# Designing a minibinder for a Cro/Cl family regulator

The target is a Cro/Cl family transcriptional regulator from Pseudomonadaceae.

Target sequence: MNLHDYIKPLEKRDLESFAARCGTTVGQLKQVAYGYRRPGAALAISIERETTGQVICEDMRPDIDWAYLRNSKATKSAA

Starting binder sequence: SREEEIREIKQRIRKVISRKKRLIRRIKQLEQQNQQQGGNQQIQDEIDSLKDQAKDAYIFIVQLIQELRALQ

Modelled complex:
Amino acid sequence: MNLHDYIKPLEKRDLESFAARCGTTVGQLKQVAYGYRRPGAALAISIERETTGQVICEDMRPDIDWAYLRNSKATKSAA
Amino acid sequence: SREEEIREIKQRIRKVISRKKRLIRRIKQLEQQNQQQGGNQQIQDEIDSLKDQAKDAYIFIVQLIQELRALQ
Repeated sequence: MNLHDYIKPLEKRDLESFAARCGTTVGQLKQVAYGYRRPGAALAISIERETTGQVICEDMRPDIDWAYLRNSKATKSAA
Repeated sequence: SREEEIREIKQRIRKVISRKKRLIRRIKQLEQQNQQQGGNQQIQDEIDSLKDQAKDAYIFIVQLIQELRALQ
């Protein structure tokens, strides 16, 4: 699911709450969702967290090696 | 730098204007389709969604122009 699809059905109050939980504004969030602005890594992580994984960092920031970051703990834990 | 900020804002304005023009063309196509088919709620919902995006695009353009003027 992409960010635009996630926020599209949200009522104004819920969208404002979601943006605040991500540490951003509704305007910035919409610019990211519409493709006018690329989110920073921190915002991408916040969006993934607050959507409970429905919108993922790999789709928002494919330039960052998320697989490496995610596997660091799993690799150490699996030893 | 201030000059890099100006370039980025100008590029973003061009991108939003281009997207707004595409939105308006798509809205007109869907309105014509909906009229020809006697009205369809799914088509009308898509039209309403695109109109909301066009309204947001207008707001973003105004805000970006204000930011650009503040730098110049």

All structures and binding effects here are computed, and none has been tested by experiment.

## The helices facing target Tyr34 and Tyr36

What does Arg12Asn+Arg19Ile+Ala57Val do to the starting binder?

Predicted binding is weaker, so the starting binder remains the parent, the best design so far. Its first helix holds Arg12 near the like-charged target Arg37, while Arg19 hydrogen-bonds to the backbone of target Tyr34. Losing that bond, or crowding target Tyr36 with valine, may outweigh any relief of repulsion, but the variant cannot be placed reliably.

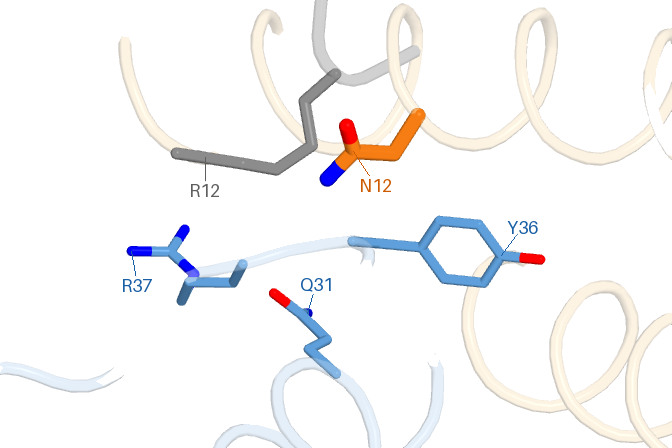
Arg12Asn near target Gln31, Tyr36 and Arg37, with the old side chain gray, the new one orange and target residues blue. In every panel, a dashed line is a polar contact in that particular model; the discussion ignores those that don't recur across predictions.

How does Gln53Tyr+Asp56Asn+Ala57Trp fare on the second helix?

The calculation strongly disfavors it and finds no dependable binding arrangement. In the parent, Gln53 rests against target Tyr34, and Asp56 forms a salt bridge with target Lys30. Asparagine lacks the charge for that bridge, and two added aromatic side chains may be too bulky.

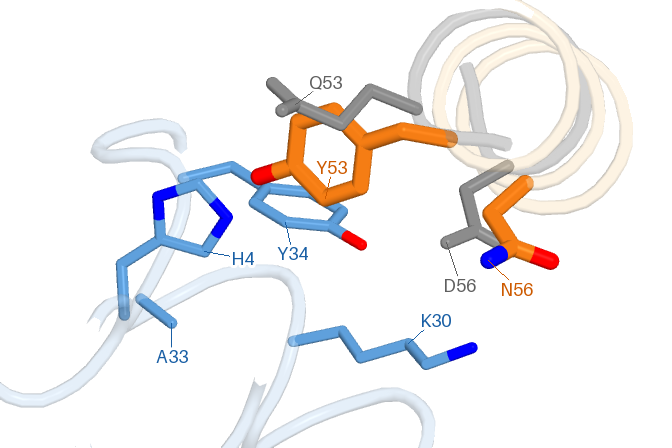
Asp56Asn and Gln53Tyr laid onto the parent's pose, with target His4, Lys30 and Tyr34.

What about Arg19Leu+Asp56Gln+Phe60Ala?

Predicted binding is much weaker, and the binder's placement is uncertain. The design gives up Arg19's hydrogen-bonding group, Asp56's charge and the Phe60 ring, which lies against target Lys30, Gln31, Tyr34 and Tyr36. Any of these losses could contribute.

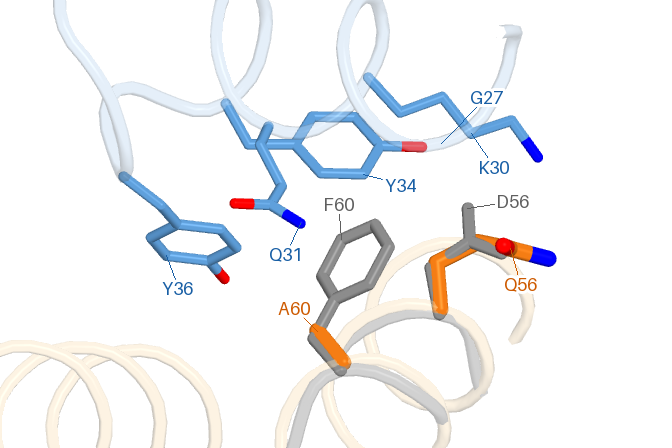
Asp56Gln and Phe60Ala laid onto the parent's pose, with target Lys30, Gln31, Tyr34 and Tyr36.

## From target His4 and Lys8 across to Gln31

What happens with Ser49Asp alone?

Predicted binding is stronger, and this design becomes the parent. Serine hydrogen-bonds to target Lys8, whereas aspartate lies against that lysine, forms a salt bridge with it and hydrogen-bonds to target His4. A negative charge appears to suit this patch.

The binder also shifts. Its Asp52 gains a salt bridge to target Lys30 and a hydrogen bond to target Tyr34, and its Gln53 gains a backbone hydrogen bond with target Tyr36. Binder Asp56 loses its salt bridge, while binder Lys15 and Val16 lose their contacts with target Gly35 and Tyr36, respectively.

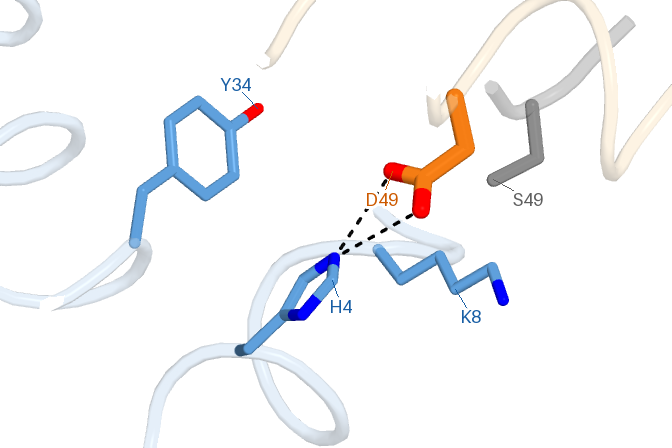
Ser49Asp beside target His4, Lys8 and Tyr34.

How does Asp49Ser+Asp56Ala+Gln63Arg compare?

It is computed to be unfavorable, and the binder sits differently. In the parent, Asp49 pairs with target Lys8, Asp56 lies against target Lys30 and Tyr34, and Gln63 hydrogen-bonds to target Gln31. Now binder Ala56 meets target Trp66, while binder Ser49 and Arg63 only graze target Asp63 and Ile45. The lost polar contacts may help define the parent's orientation.

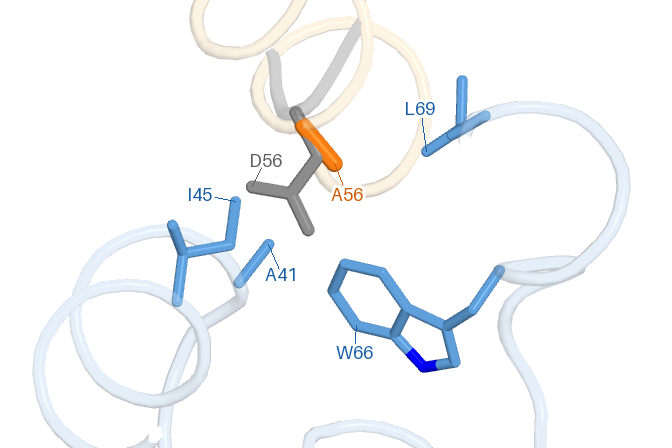
Asp56Ala with the parent laid onto the variant's pose, near target Ala41, Ile45, Trp66 and Leu69.

What is the effect of Ala57Gly?

Predicted binding is much weaker, with no trustworthy model of the complex. Binder Ala57 presses its methyl group against target Tyr36. Glycine removes that group and tends to destabilize helices, and either effect could explain the loss.

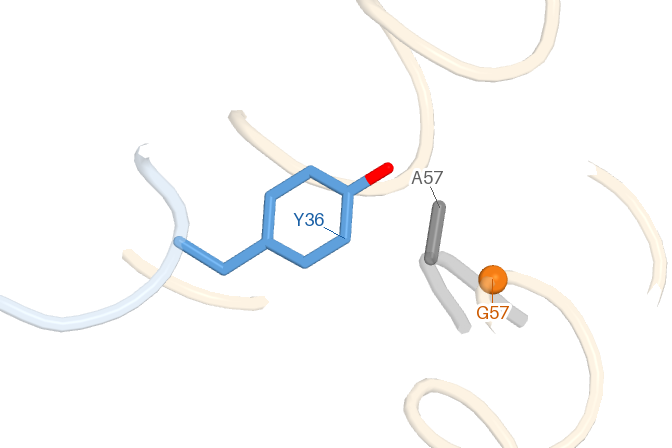
Ala57Gly next to target Tyr36.

Where does Arg12Gln+Arg19Asn+Gln63Val lead?

It is computed to be highly unfavorable, and its contacts are unresolved. The parent's Arg12 only brushes target Tyr36, so the likelier costs are shortening Arg19, which lies along that ring, and removing Gln63's hydrogen bond to target Gln31.

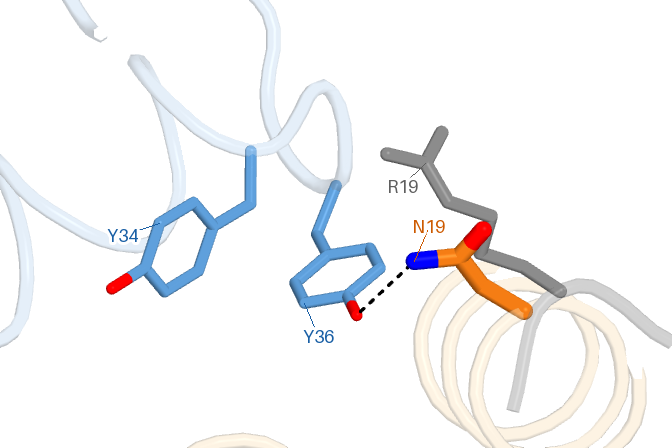
Arg19Asn beside target Tyr34 and Tyr36.

## The surface around target Lys30, Gln31 and Arg37

What does Lys20Ala+Asn40Ser+Asp56Ile do?

Predicted binding is much stronger, and all three mutations pass into the new parent. Binder position 20, in the first helix, and position 40, in the loop, make no persistent target contact before or after. Ile56 keeps aspartate's contacts with target Lys30 and Tyr34 and adds target Gln31 and Tyr36.

With binder Asp52 already supplying the salt bridge, a nonpolar side chain at 56 may fit better against the tyrosine rings and avoid the cost of burying a charge. This is a plausible source of the gain, though Asp56Ile is never tested alone.

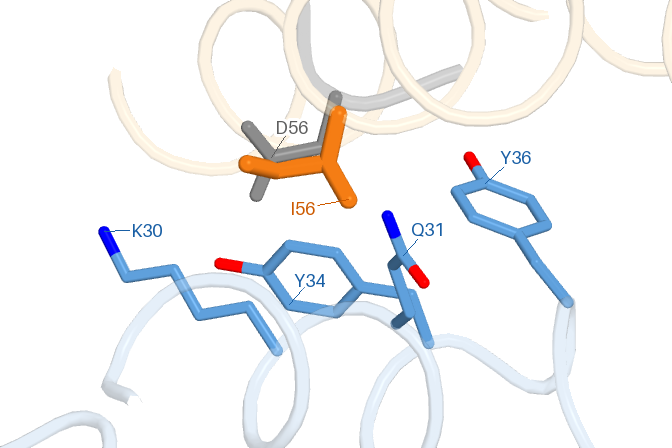
Asp56Ile among target Lys30, Gln31, Tyr34 and Tyr36.

How does the binder respond to Phe60Met?

Predicted binding is about the same, and the parent keeps Phe60. Methionine preserves the contacts with target Gln31 and Tyr36 but loses target Arg37. A flexible hydrophobic chain seems able to stand in for the ring.

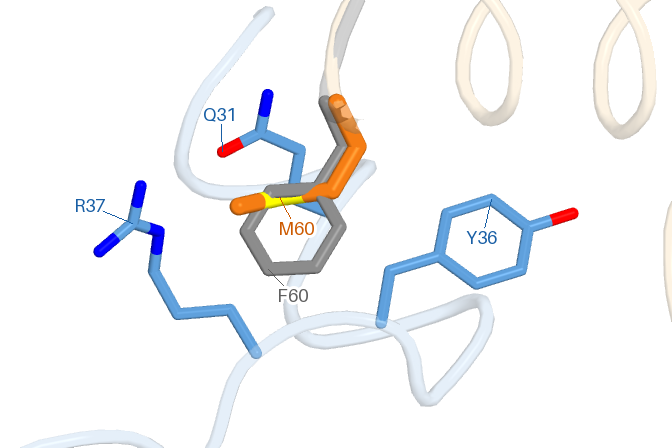
Phe60Met beside target Gln31, Tyr36 and Arg37.

And the combination Asp49Leu+Gln53Val+Phe60Met?

This is strongly disfavored by the calculation, which cannot settle on a pose. Since Phe60Met alone is neutral, suspicion falls on the other two mutations. Leucine cannot reproduce Asp49's polar bonds to target His4 and Lys8, and valine may be too short to span target His4 and Tyr34 as Gln53 does.

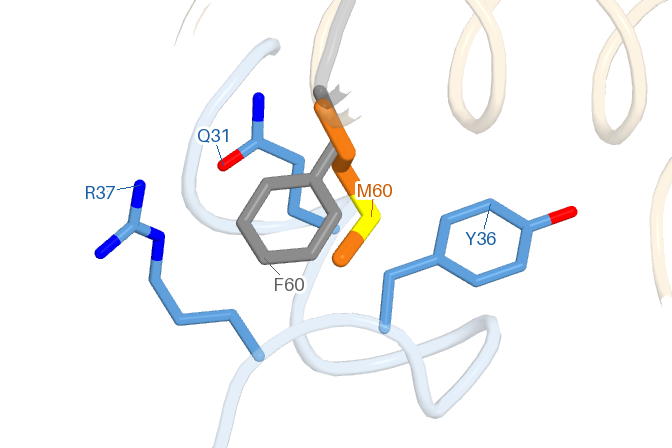
Phe60Met laid onto the parent's pose, with target Gln31, Tyr36 and Arg37.

What comes of Gln29Glu+Ile56Val+Gln63Phe?

Computed binding is essentially unchanged, so the parent stays. Binder position 29 has no lasting target contact in either form, and Val56 touches the same residues as isoleucine. Binder Phe63 exchanges a hydrogen bond to target Gln31 for contact with target Arg37, possibly an even trade.

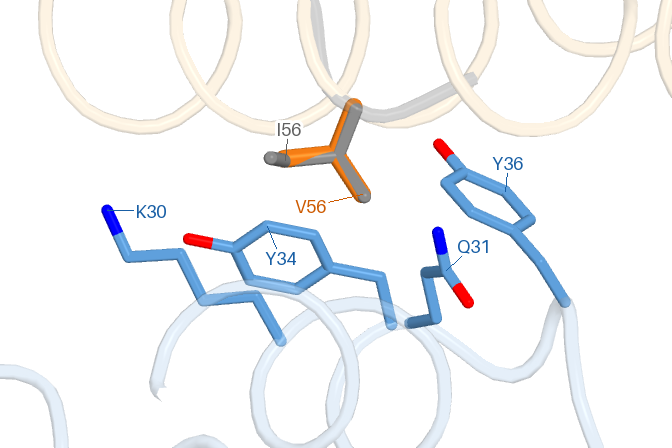
Ile56Val among target Lys30, Gln31, Tyr34 and Tyr36.

How does Ile56Tyr fare?

The calculation rates it level with the parent, which keeps Ile56. Tyrosine still meets target Lys30, Gln31 and Tyr34, and reaches target Gly27 in place of Tyr36. This position appears to have room for quite different sizes.

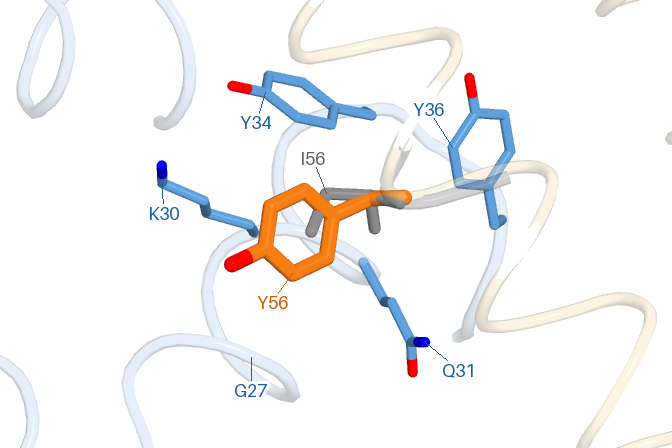
Ile56Tyr with target Gly27, Lys30, Gln31, Tyr34 and Tyr36.

## Around target His4 and the Gly35 to Arg37 loop

What does Gln53His change?

Predicted binding is weaker. Binder Gln53 contacts target His4 and Tyr34 and makes a backbone hydrogen bond with target Tyr36. Histidine touches both tyrosines and hydrogen-bonds to Tyr36, but loses His4. Binder Asp52 also stops resting against target Tyr34, and a new salt bridge from binder Glu67 to target Arg37 apparently fails to compensate.

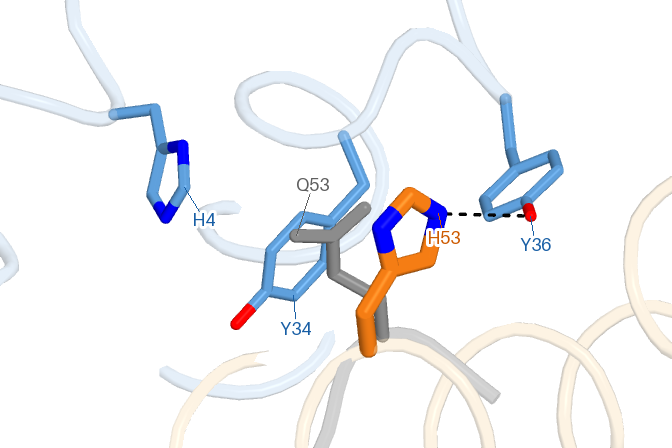
Gln53His beside target His4, Tyr34 and Tyr36.

What happens when Arg19Leu is made on its own?

It is computed to be highly unfavorable. Leucine still lies against target Tyr36, but cannot donate arginine's hydrogen bond to the backbone of target Tyr34. This suggests that hydrophobic contact alone is insufficient at binder position 19.

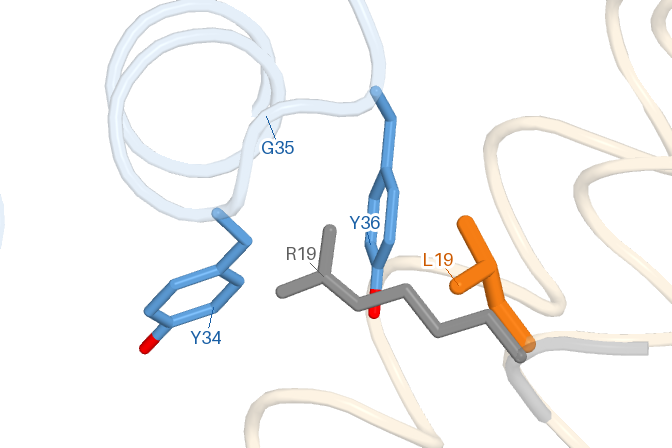
Arg19Leu near target Tyr34, Gly35 and Tyr36.

How does Gln53His+Phe60Asp+Gln63Arg turn out?

Predicted binding is far weaker, and the binding geometry is unclear. Gln53His is already disfavored alone. In addition, Phe60Asp puts a short, charged group where a ring meets target Gln31, Tyr36 and Arg37, and Gln63Arg may disturb the bond to target Gln31 or repel target Arg37.

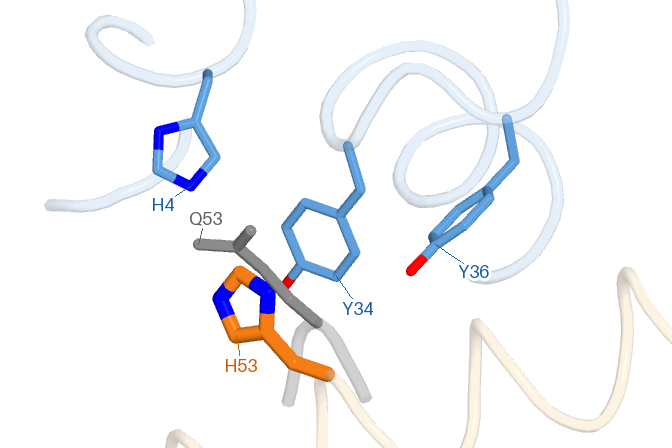
Gln53His with target His4, Tyr34 and Tyr36.

What about Glu5Leu+Ala20Leu+Ile56Tyr?

Predicted binding hardly moves, and none of these is carried forward. Binder positions 5 and 20 make no consistent target contact before or after. Tyr56 keeps isoleucine's partners and adds a backbone hydrogen bond with target Gln31, while binder Gln63 loses its bond to that residue, perhaps cancelling the gain.

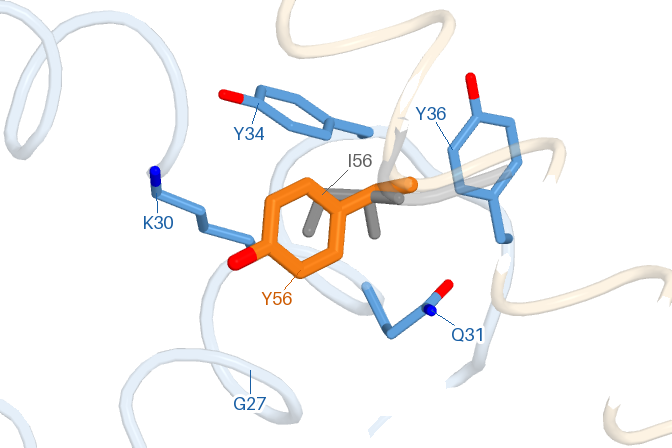
Ile56Tyr among target Gly27, Lys30, Gln31, Tyr34 and Tyr36.

What results from Gln53Tyr+Ala57Trp+Phe60Trp?

The calculation strongly disfavors it and yields no reliable complex. All three binder positions engage target Tyr36 in the parent, from successive helical turns. Enlarging them together probably overcrowds that surface.

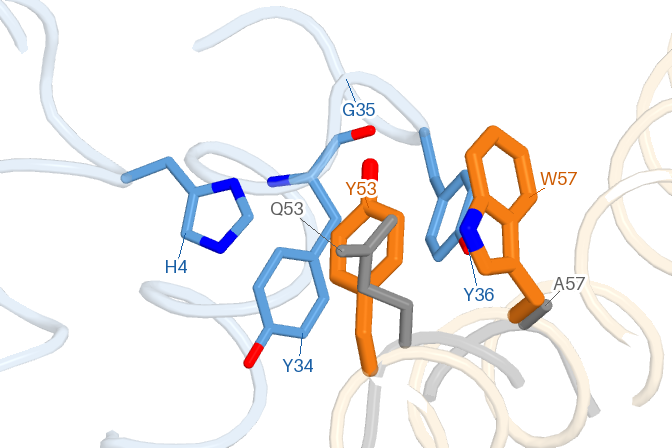
Gln53Tyr and Ala57Trp laid onto the parent's pose, with target His4, Tyr34, Gly35 and Tyr36.

How does Asp49Trp compare with the parent?

Predicted binding is much weaker. Tryptophan keeps a hydrogen bond to target His4 and lies against target His4, Lys8 and Tyr34, but the salt bridge is gone. Binder Gln53 loses contact with target His4, while binder Arg19 gains a bond to the backbone of target Gly35. Charge pairing seems to matter more here than added surface.

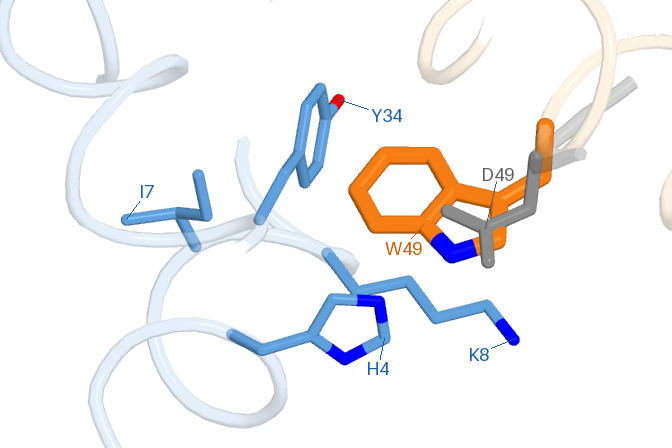
Asp49Trp beside target His4, Ile7, Lys8 and Tyr34.

What is the effect of Glu67Asp?

It is computed to be about neutral, and the parent is retained. Binder Glu67 only skims target Arg37, and the shorter aspartate has no regular contact, so there seems to be little to lose.

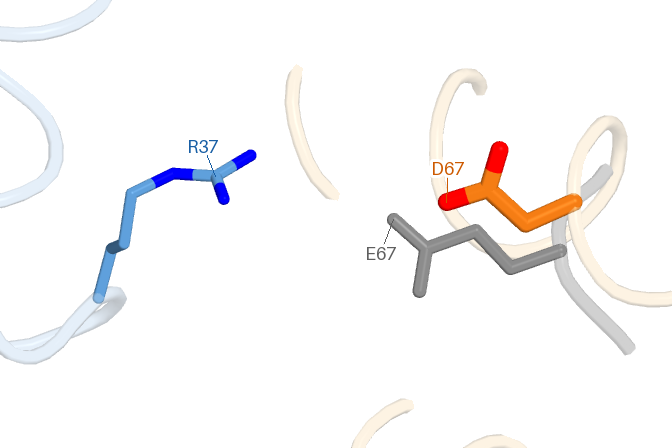
Glu67Asp near target Arg37.

## The interface as a whole

The best design overall carries Lys20Ala+Asn40Ser+Ser49Asp+Asp56Ile. Its predicted binding is much stronger than that of the starting binder, and its interface is modeled with confidence.

Final sequence: SREEEIREIKQRIRKVISRAKRLIRRIKQLEQQNQQQGGSQQIQDEIDDLKDQAKIAYIFIVQLIQELRALQ

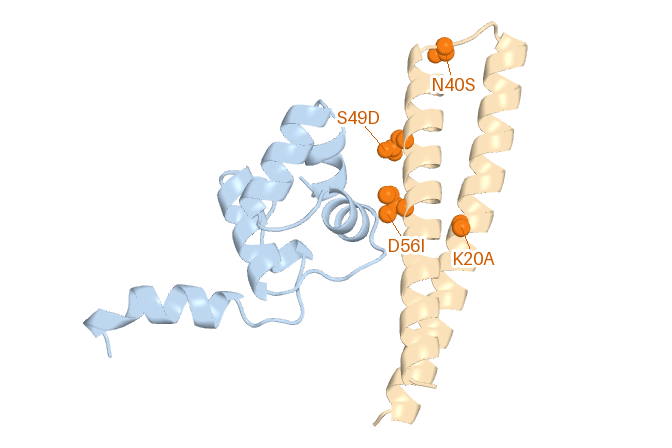
The final complex, with the target pale blue, the binder pale orange and side chains that differ from the start as orange spheres.

The predictions favor a binder whose second helix lays nonpolar side chains against target Tyr34 and Tyr36, with polar contacts around them. Binder position 56 suits isoleucine, with valine or tyrosine comparable in the designs tried. Position 57 favors alanine, and position 60 accepts phenylalanine or methionine.

Among the binder's polar residues, Asp49 pairs with target His4 and Lys8, Gln53 spans target His4 and Tyr34, and Arg19 reaches from the first helix to the backbone of target Tyr34. Binder Asp52 bridges to target Lys30 but is never varied, while Gln63's bond to target Gln31 appears replaceable.

The calculations argue against removing the negative charge at binder position 49, and against leucine at 19, histidine at 53 or glycine at 57. Larger residues at 57 and alanine or aspartate at 60 also look risky, though that evidence comes only from combined mutations.